# Residue-level notes on a 63-residue minibinder for an SRPBCC family protein

The target is an SRPBCC family protein from Actinomycetes.

Target sequence: MEQPVSESIRIAVPPEAVYRAVANVGDMGRWSPECTGAQVKDVGAAGLQAGDRFTGRNAVARRPPWSTRCTVTAAEPGRRFTFEVRGVGLPVAEWSYAFAPTADGRSTEVTETWVDQRGPLMWVLSTLVSGVRDRSAHNRRTMRVTLARLKESLESEYEAA

Starting binder sequence: SDADEQRAEIAAEDMNLVEILLDGGHSLVARIFVRYVAANADEKSQPLVRELRRFLRARGVRP

Modelled complex:
Amino acid sequence: MEQPVSESIRIAVPPEAVYRAVANVGDMGRWSPECTGAQVKDVGAAGLQAGDRFTGRNAVARRPPWSTRCTVTAAEPGRRFTFEVRGVGLPVAEWSYAFAPTADGRSTEVTETWVDQRGPLMWVLSTLVSGVRDRSAHNRRTMRVTLARLKESLESEYEAA
Amino acid sequence: SDADEQRAEIAAEDMNLVEILLDGGHSLVARIFVRYVAANADEKSQPLVRELRRFLRARGVRP
């Protein structure tokens, strides 16, 4: 079990709009280097809610893709979006996104946090499947990329609107 | 049902993981994983356990 990782970025977009982009998990493949997409069933007009499930699709270069099962544990528009990840029925991680408005309310400080939940068996399995031995160091890099891509995409789209 | 669908999806994940492990030459780990699944399986999961064991044997791995 590795130490948690947190990364933050400031996005020149209001918190509710940033939240909607993050909580639309089917689009995660646009920003994440490892998540290639997600499958979500029967999402209502209010979007994903706590207790809702979705399937994540994942890959790293030149290795077979794998799926993970995710359960939303917090869905607070403009404030917090959290989900837990399981693979082959075993705990993998908790991912959380916190959204804090800047003083003028026109920008958002987004904090992405990864918490390792793997036991010894899942650690071995995930390492062999992904080829990643230092998950904390790997995730710090991919989380920085994800946040930077999210910032670029949203700031461009929000200004054009 | 949602429970039946979830069980089927988990079963597919288990089969895929074992295939990845075997293709990668990780027979011992595949064996350990299948034994873990068997030790934690309920009655509704016994067909999966039998299928996983059959898959190991078909690939030359003692379950």

Structures and outcomes alike are computed here: a prediction model's view of the interface, not an assay, decides how each variant is labelled.

## Helix 1 facing K41 and R69

The first variant carried two substitutions in binder helix 1, E13I and L21P. It far underperformed the starting design in silico, so the starting design remained the parent. In the parent, E13 formed a salt bridge with target R69, packed against it, and hydrogen-bonded to the backbone of target V88. I13 instead packed on target L90 and L121, while P21 made only slight contact with W66, where L21 had packed on L125 and L128. The binder also adopted a different pose. Proline tends to disrupt helices, which may have contributed, but the two substitutions cannot be separated.

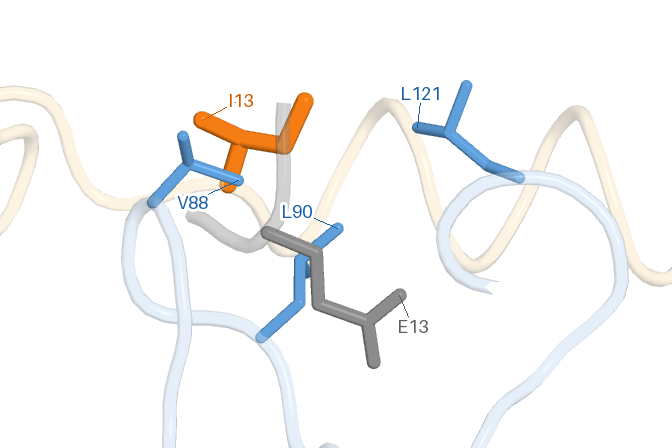
Close-up of E13I, with the old binder laid onto the new pose: old side chain gray, new side chain orange, and target residues V88, L90 and L121 blue. In every panel, a dashed line is a polar contact in that particular model; the description keeps to bonds found in a majority of the models.

The next variant combined E5D, E13L and L21I, all in helix 1. It underperformed the parent in silico and was not carried forward. E5 had formed a salt bridge with target K41; D5 held no steady contact. L13 packed on target S67 but gave up everything E13 had made with R69 and V88. I21 was well placed by comparison, keeping L125 and L128 and adding V129. Unchanged E9 lost its salt bridge with K41 and its packing on R69. A likely factor is that leucine has no charge with which to pair with R69.

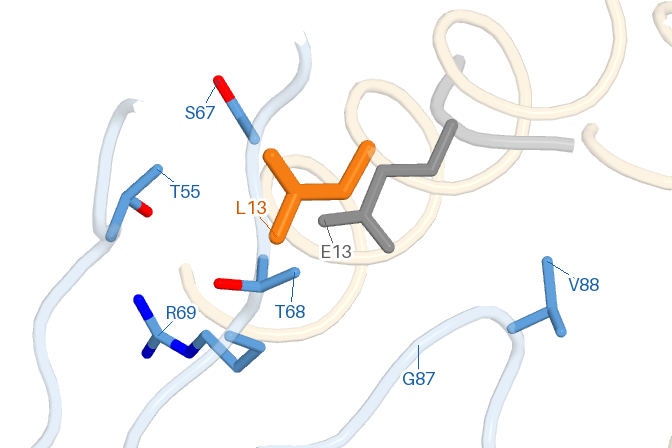
Close-up of E13L with target residues T55, S67, T68, R69, G87 and V88.

Q6E and E9D in helix 1 were then joined by Y36L in helix 2. This variant also underperformed in silico, leaving the parent unchanged. E9 had formed salt bridges with target K41 and R69; D9 paired with and packed on R57 instead. E6 packed on Q39 and hydrogen-bonded to T55, whereas Q6 had only brushed R53. L36 packed on V88 and L90, losing the contact with L121 that Y36 had made. The pose shifted, and E13 exchanged its contacts with R69 and the V88 backbone for W66 and S67. Aspartate is shorter than glutamate, which may have favoured a different partner for position 9, though the shift affected all three sites.

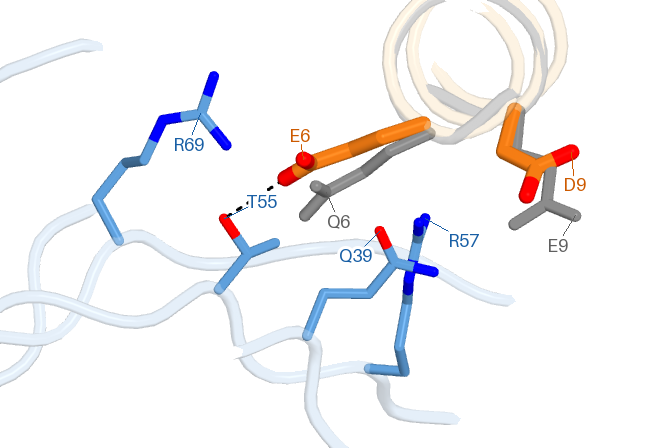
Close-up of E9D and Q6E, with the old binder laid onto the new pose and target residues Q39, T55, R57 and R69.

Another helix 1 variant paired E5L with E13S. It underperformed in silico, and the starting design stayed the parent. L5 made no steady contact in place of the E5 salt bridge with target K41. S13 was left with a slight touch on V88, having lost the salt bridge and packing on R69 as well as the hydrogen bond to the V88 backbone. The plainest inference is that neither leucine nor serine can answer the positive charges of K41 and R69.

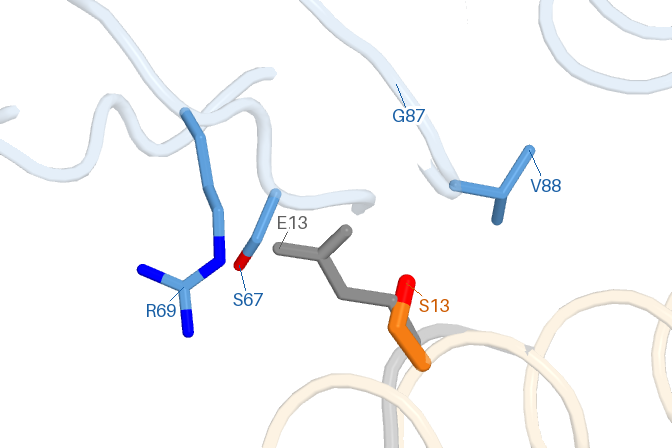
Close-up of E13S with target residues S67, R69, G87 and V88.

## Helix 2 facing V88, L121 and L125

E5Q and D14E in helix 1 were tested together with Y36K in helix 2. The variant far underperformed the parent in silico and was dropped. Q5 only grazed target K41, without the former salt bridge. E14 packed on V88, which D14 had scarcely reached. K36 still packed on L121 but lost L90. Elsewhere there were gains, with Q6 packing on R53 and I20 on V129, yet they did not rescue the prediction. A charged lysine is probably a poor match for the leucines that Y36 had covered, although E5Q may share the blame.

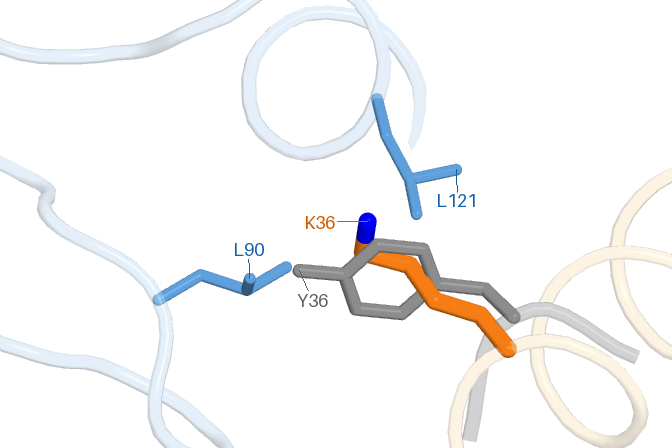
Close-up of Y36K with target residues L90 and L121.

D2N, near the start of helix 1, was combined with Y36F in helix 2. This pair far underperformed in silico, and the parent was kept. In the parent, D2 lightly touched target R53 and Y36 packed on L90 and L121. For the variant, the model could not place the binder reliably, so there are no new contacts to compare. Phenylalanine keeps the aromatic ring of tyrosine and loses only its hydroxyl; the contacts do not explain so large a drop.

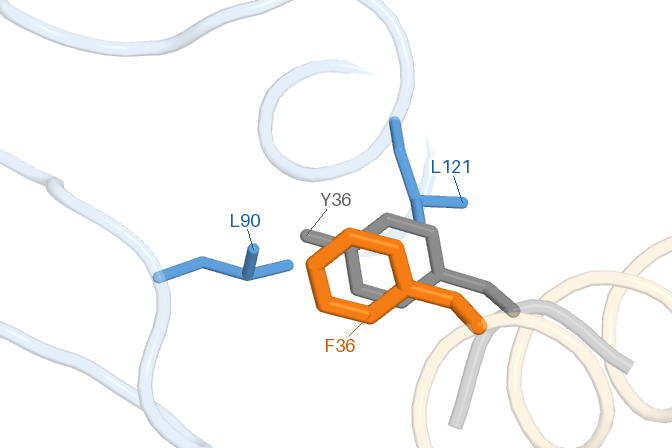
Close-up of Y36F with target residues L90 and L121.

The following variant brought together E9A and D14E in helix 1 and F33V in helix 2. It far underperformed the parent in silico and was discarded. E9 had bridged target K41 and R69, and F33 had packed on V88 and L125. Again, the predicted placement was too uncertain for new contacts to be read. Alanine removes a charge and valine removes an aromatic ring, so either loss could have mattered; the variant does not say which.

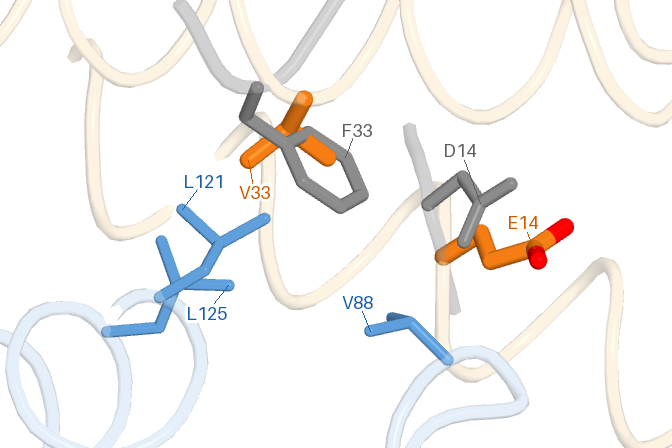
Close-up of F33V and D14E with target residues V88, L121 and L125.

N16K in helix 1 accompanied F33L in helix 2. The outcome was again a variant that far underperformed in silico, with the parent unchanged. N16 had made a slight contact with target P65, and F33 had packed on V88 and L125. The model gave no dependable binding pose for the substituted protein. Leucine is still hydrophobic but lacks the aromatic ring, a possible factor that cannot be told apart from the new positive charge at position 16.

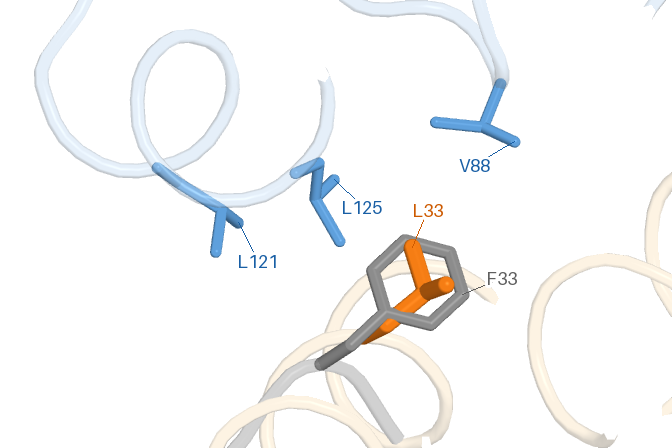
Close-up of F33L with target residues V88, L121 and L125.

## Helix 1 between R53 and V88

E13D and L17I in helix 1 were combined with F33I in helix 2. This variant performed on a par with the parent in silico, and the parent was retained. D13 formed a salt bridge with target R57 and packed on S67, rather than engaging R69 and V88. I17 kept the contacts of L17 with V88 and L125, and I33 kept those of F33 while adding L121. D14 gained packing on V88 and a hydrogen bond to its backbone, and I20 gained V129, whereas E9 lost its packing on R69. Retaining an acid at position 13 may have helped, since it still found an arginine to pair with.

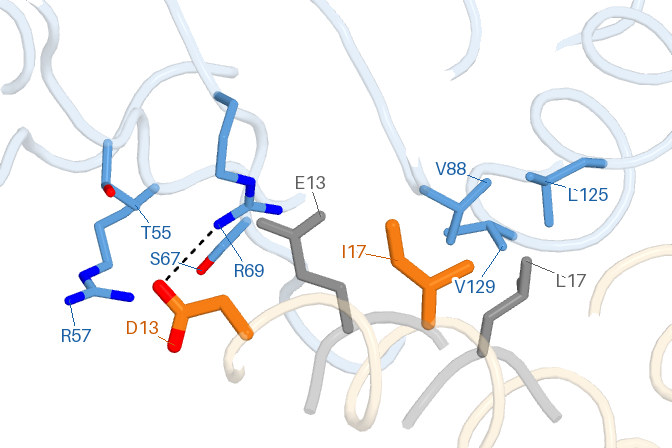
Close-up of E13D and L17I with target residues T55, R57, S67, R69, V88, L125 and V129.

Two helix 1 substitutions, Q6I and L17V, came next. Together they roughly matched the parent in silico and were not adopted. I6 packed on target R53, where Q6 had made only a light touch. V17 kept V88 but lost L125, consistent with its smaller side chain. I20 gained packing on V129, while E9 lost its salt bridge with K41. Gains and losses were mixed, in keeping with the level result.

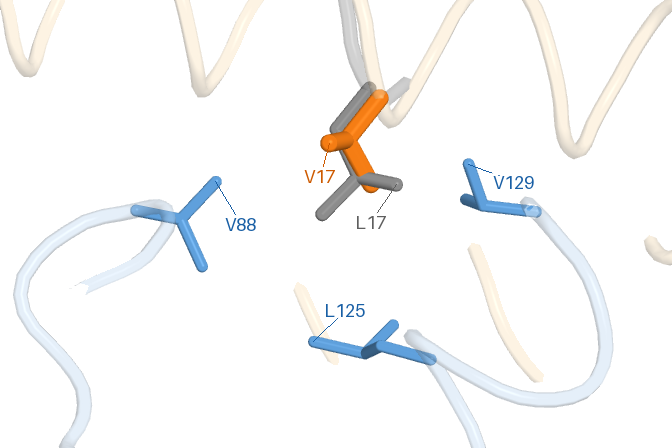
Close-up of L17V with target residues V88, L125 and V129.

Q6E and E19R, also in helix 1, formed the next variant. It outperformed the parent in silico and became the new parent. E6 formed a salt bridge with target R53, a natural pairing of opposite charges and a possible source of the gain. Position 19 had no steady target contact before or after the change, so any contribution from R19 is not visible at the interface. I20 gained packing on V129, although E9 lost its packing on R69 and E13 its hydrogen bond to the V88 backbone. The same Q6E had met different partners in the earlier, shifted pose.

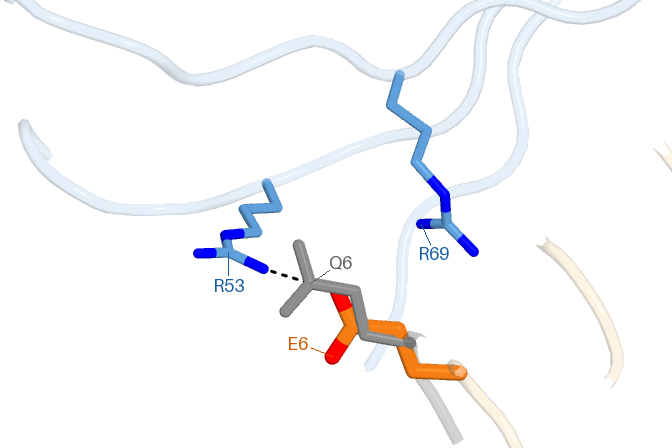
Close-up of Q6E with target residues R53 and R69.

## Both helices around V88, P65 and L128

On that parent, D14I and G24Q in helix 1 were joined by Y36H in helix 2. The variant outperformed it in silico and took its place as parent. I14 packed on target V88, which D14 had barely reached; a hydrophobic side chain suits that valine better than a charged one, a plausible part of the gain. Q24 reached lightly toward R63, P64, L128 and V129, where G24 had offered nothing. H36 kept L121 but not L90. I10 gained R69 and V88, and E13 regained its hydrogen bond to the V88 backbone, while I20 lost V129 and L21 lost L125. No single substitution can claim the improvement.

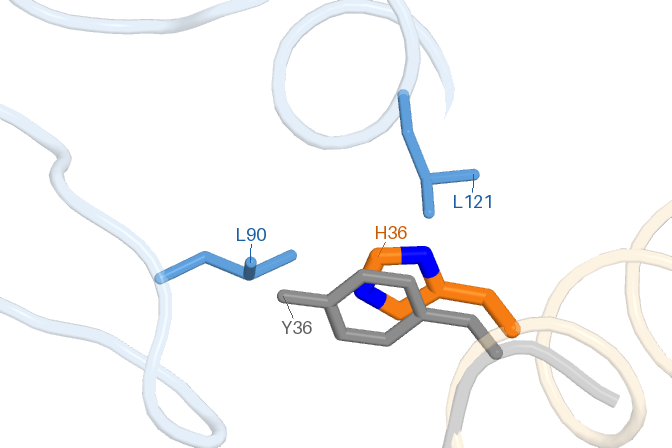
Close-up of Y36H with target residues L90 and L121.

N16H and L17V, neighbours in helix 1, were then introduced together. They outperformed the parent in silico, and both were carried forward. H16 hydrogen-bonded to the backbone of target P65, which N16 had only grazed. V17 packed on V88 and V129 in place of the V88 and L125 contacts of L17. E9 regained packing on R69, and I20 regained V129. The polar histidine gives position 16 a defined partner, which may have helped; L17V had been part of a roughly neutral variant earlier, so its own share remains open.

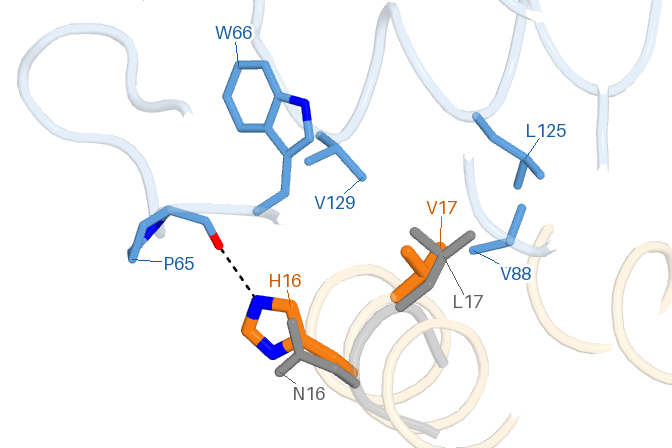
Close-up of L17V and N16H with target residues P65, W66, V88, L125 and V129.

V17L, restoring the original residue, was paired with Q24G, restoring another. This variant underperformed the parent in silico and was set aside. L17 packed on target V88 and L125 but no longer on V129. In the parent, Q24 hydrogen-bonded to the backbone of L128, and G24 made no steady contact. I20 also lost V129. Glycine has no side chain to make that hydrogen bond, a likely part of the loss, though the return to leucine came with it.

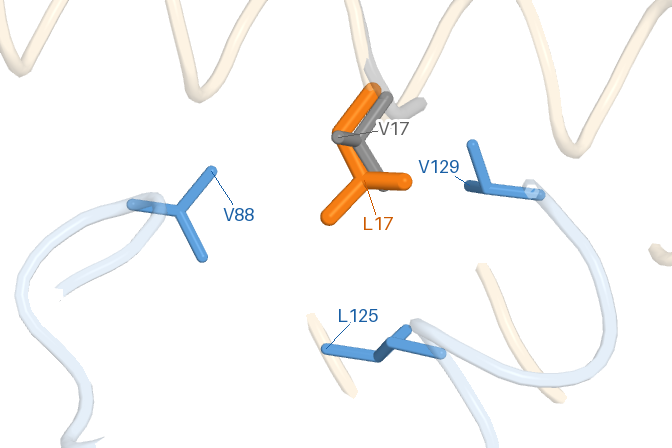
Close-up of V17L with target residues V88, L125 and V129.

Q24R in helix 1 and F33L in helix 2 were tried on the same parent. They underperformed it in silico and went no further. R24 only skimmed target P64 and lost the hydrogen bond to the L128 backbone. L33 held L125 but released V88, which may reflect the loss of the aromatic ring. H36 gained L90, but I10 lost V88 and V17 lost V129. The earlier F33L variant had also done poorly, with a different companion.

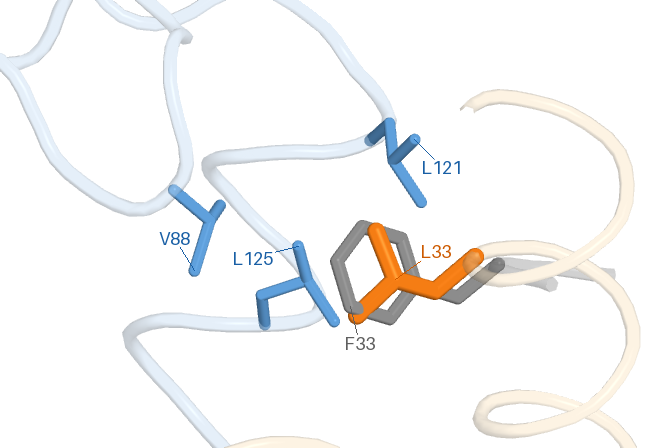
Close-up of F33L with target residues V88, L121 and L125.

## Helix 1 from K41 to W66

E5R, I10L and E13D, all in helix 1, made up another variant. It was level with the parent in silico, so the parent stayed. R5 placed a positive charge near target K41, replacing a salt bridge with likely repulsion. L10 packed on V88 just as I10 had. D13 formed a salt bridge with R69 but lost its contacts with V88, and V17 lost V129. The new D13 pairing may have offset the unfavourable charge at position 5, although the contacts do not settle it.

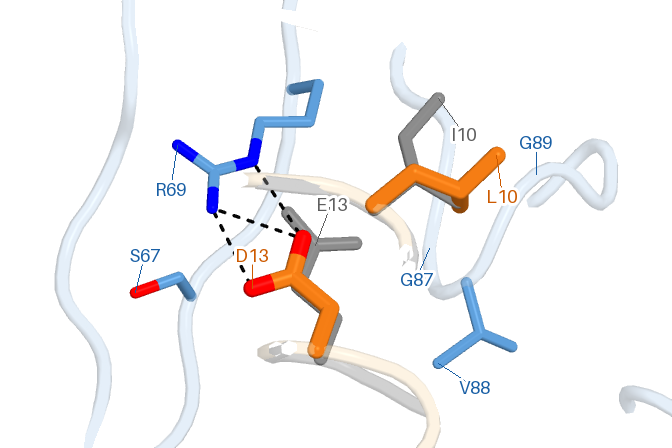
Close-up of E13D and I10L with target residues S67, R69, G87, V88 and G89.

E13D was next combined with I14L and H16F in helix 1. The variant far underperformed in silico, and the parent was unchanged. D13 formed a salt bridge with target R69 and packed on V88, but lost the hydrogen bond to the V88 backbone. L14 still packed on V88. F16 packed on P64 and W66 yet could not replace the hydrogen bond of H16 to the P65 backbone, since its side chain is nonpolar. I10 lost V88, while F33 gained L121. That missing hydrogen bond may have contributed, but the size of the drop is not fully explained.

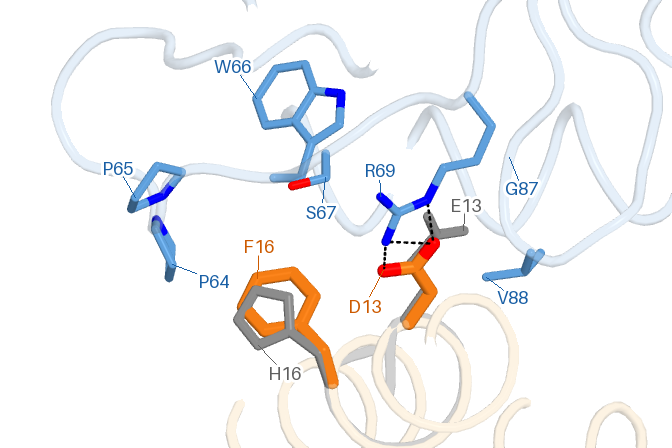
Close-up of E13D and H16F with target residues P64, P65, W66, S67, R69, G87 and V88.

E9R and H16Y were also placed together in helix 1. They equalled the parent in silico and did not displace it. R9 still packed on target R69, but as a like charge in place of a salt bridge. Y16 kept the hydrogen bond to the P65 backbone and added packing on P65 and W66. I10 gained G89, while E13 lost its packing on R69, and V17 and I20 both lost V129. Tyrosine is both polar and aromatic, so its added contacts may have balanced the charge clash at position 9.

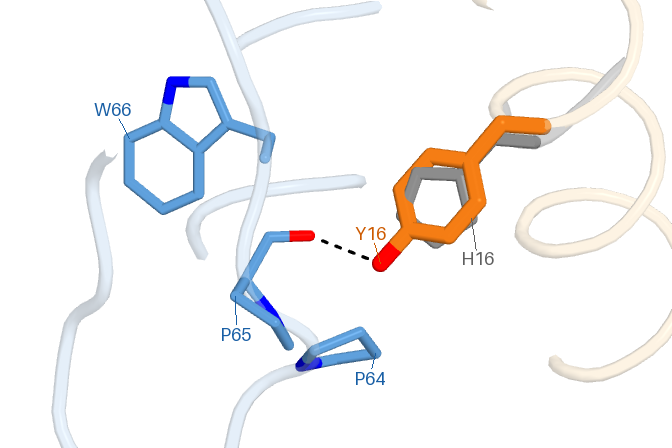
Close-up of H16Y with target residues P64, P65 and W66.

## The assembled interface

The best design was therefore the parent produced by N16H and L17V, which also carries Q6E, D14I, E19R, G24Q and Y36H. It far outperforms the starting design in silico, with a confidently predicted interface.

Best binder sequence: SDADEERAEIAAEIMHVVRILLDQGHSLVARIFVRHVAANADEKSQPLVRELRRFLRARGVRP

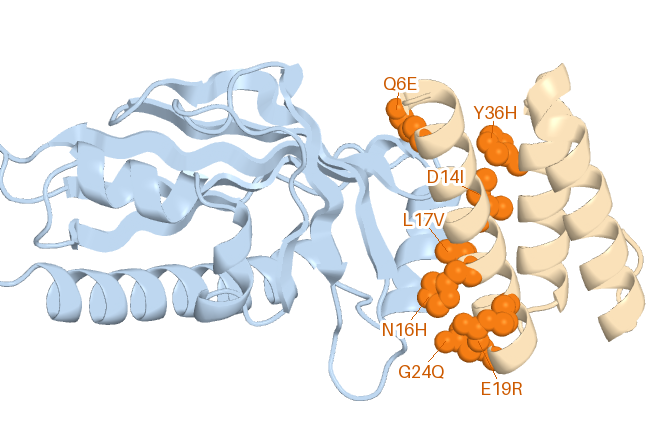
The whole final complex, with the target pale blue, the binder pale orange, and side chains that differ from the start shown as orange spheres.

## What this target wants from a binder

The predictions favor an acidic edge on binder helix 1 facing the target's basic residues K41, R53 and R69. Position 13 gives the clearest pattern: isoleucine, leucine and serine all appeared in weaker variants, whereas aspartate was tolerated in two of three combinations. Glutamate at position 6 can pair with R53, and acids at 5 and 9 suit K41 and R69. Neither of those two is proven essential, since an arginine at each was tolerated in some company.

Beside that edge, the predictions favor small or medium hydrophobic side chains at positions 10, 14, 17 and 20, against V88, P64 and V129. Valine at 17 belongs to the best design, but leucine and isoleucine there also made sound contacts. Position 21 should stay hydrophobic, and proline is best avoided there. At position 16, a side chain able to hydrogen-bond to the P65 backbone is favored: histidine and tyrosine kept that bond, while lysine and phenylalanine appeared in much weaker variants. Glutamine at 24 is favored for its bond to the L128 backbone, with glycine and arginine both found in weaker designs.

On helix 2, phenylalanine at 33 is the safest choice against V88 and L125. Leucine and valine accompanied losses, though isoleucine was tolerated once. Position 36 is harder to read: histidine sits in the best design, while lysine, leucine and even phenylalanine came with losses. Nearly all of these lessons rest on substitutions made together, so they are best treated as starting points for testing changes one at a time.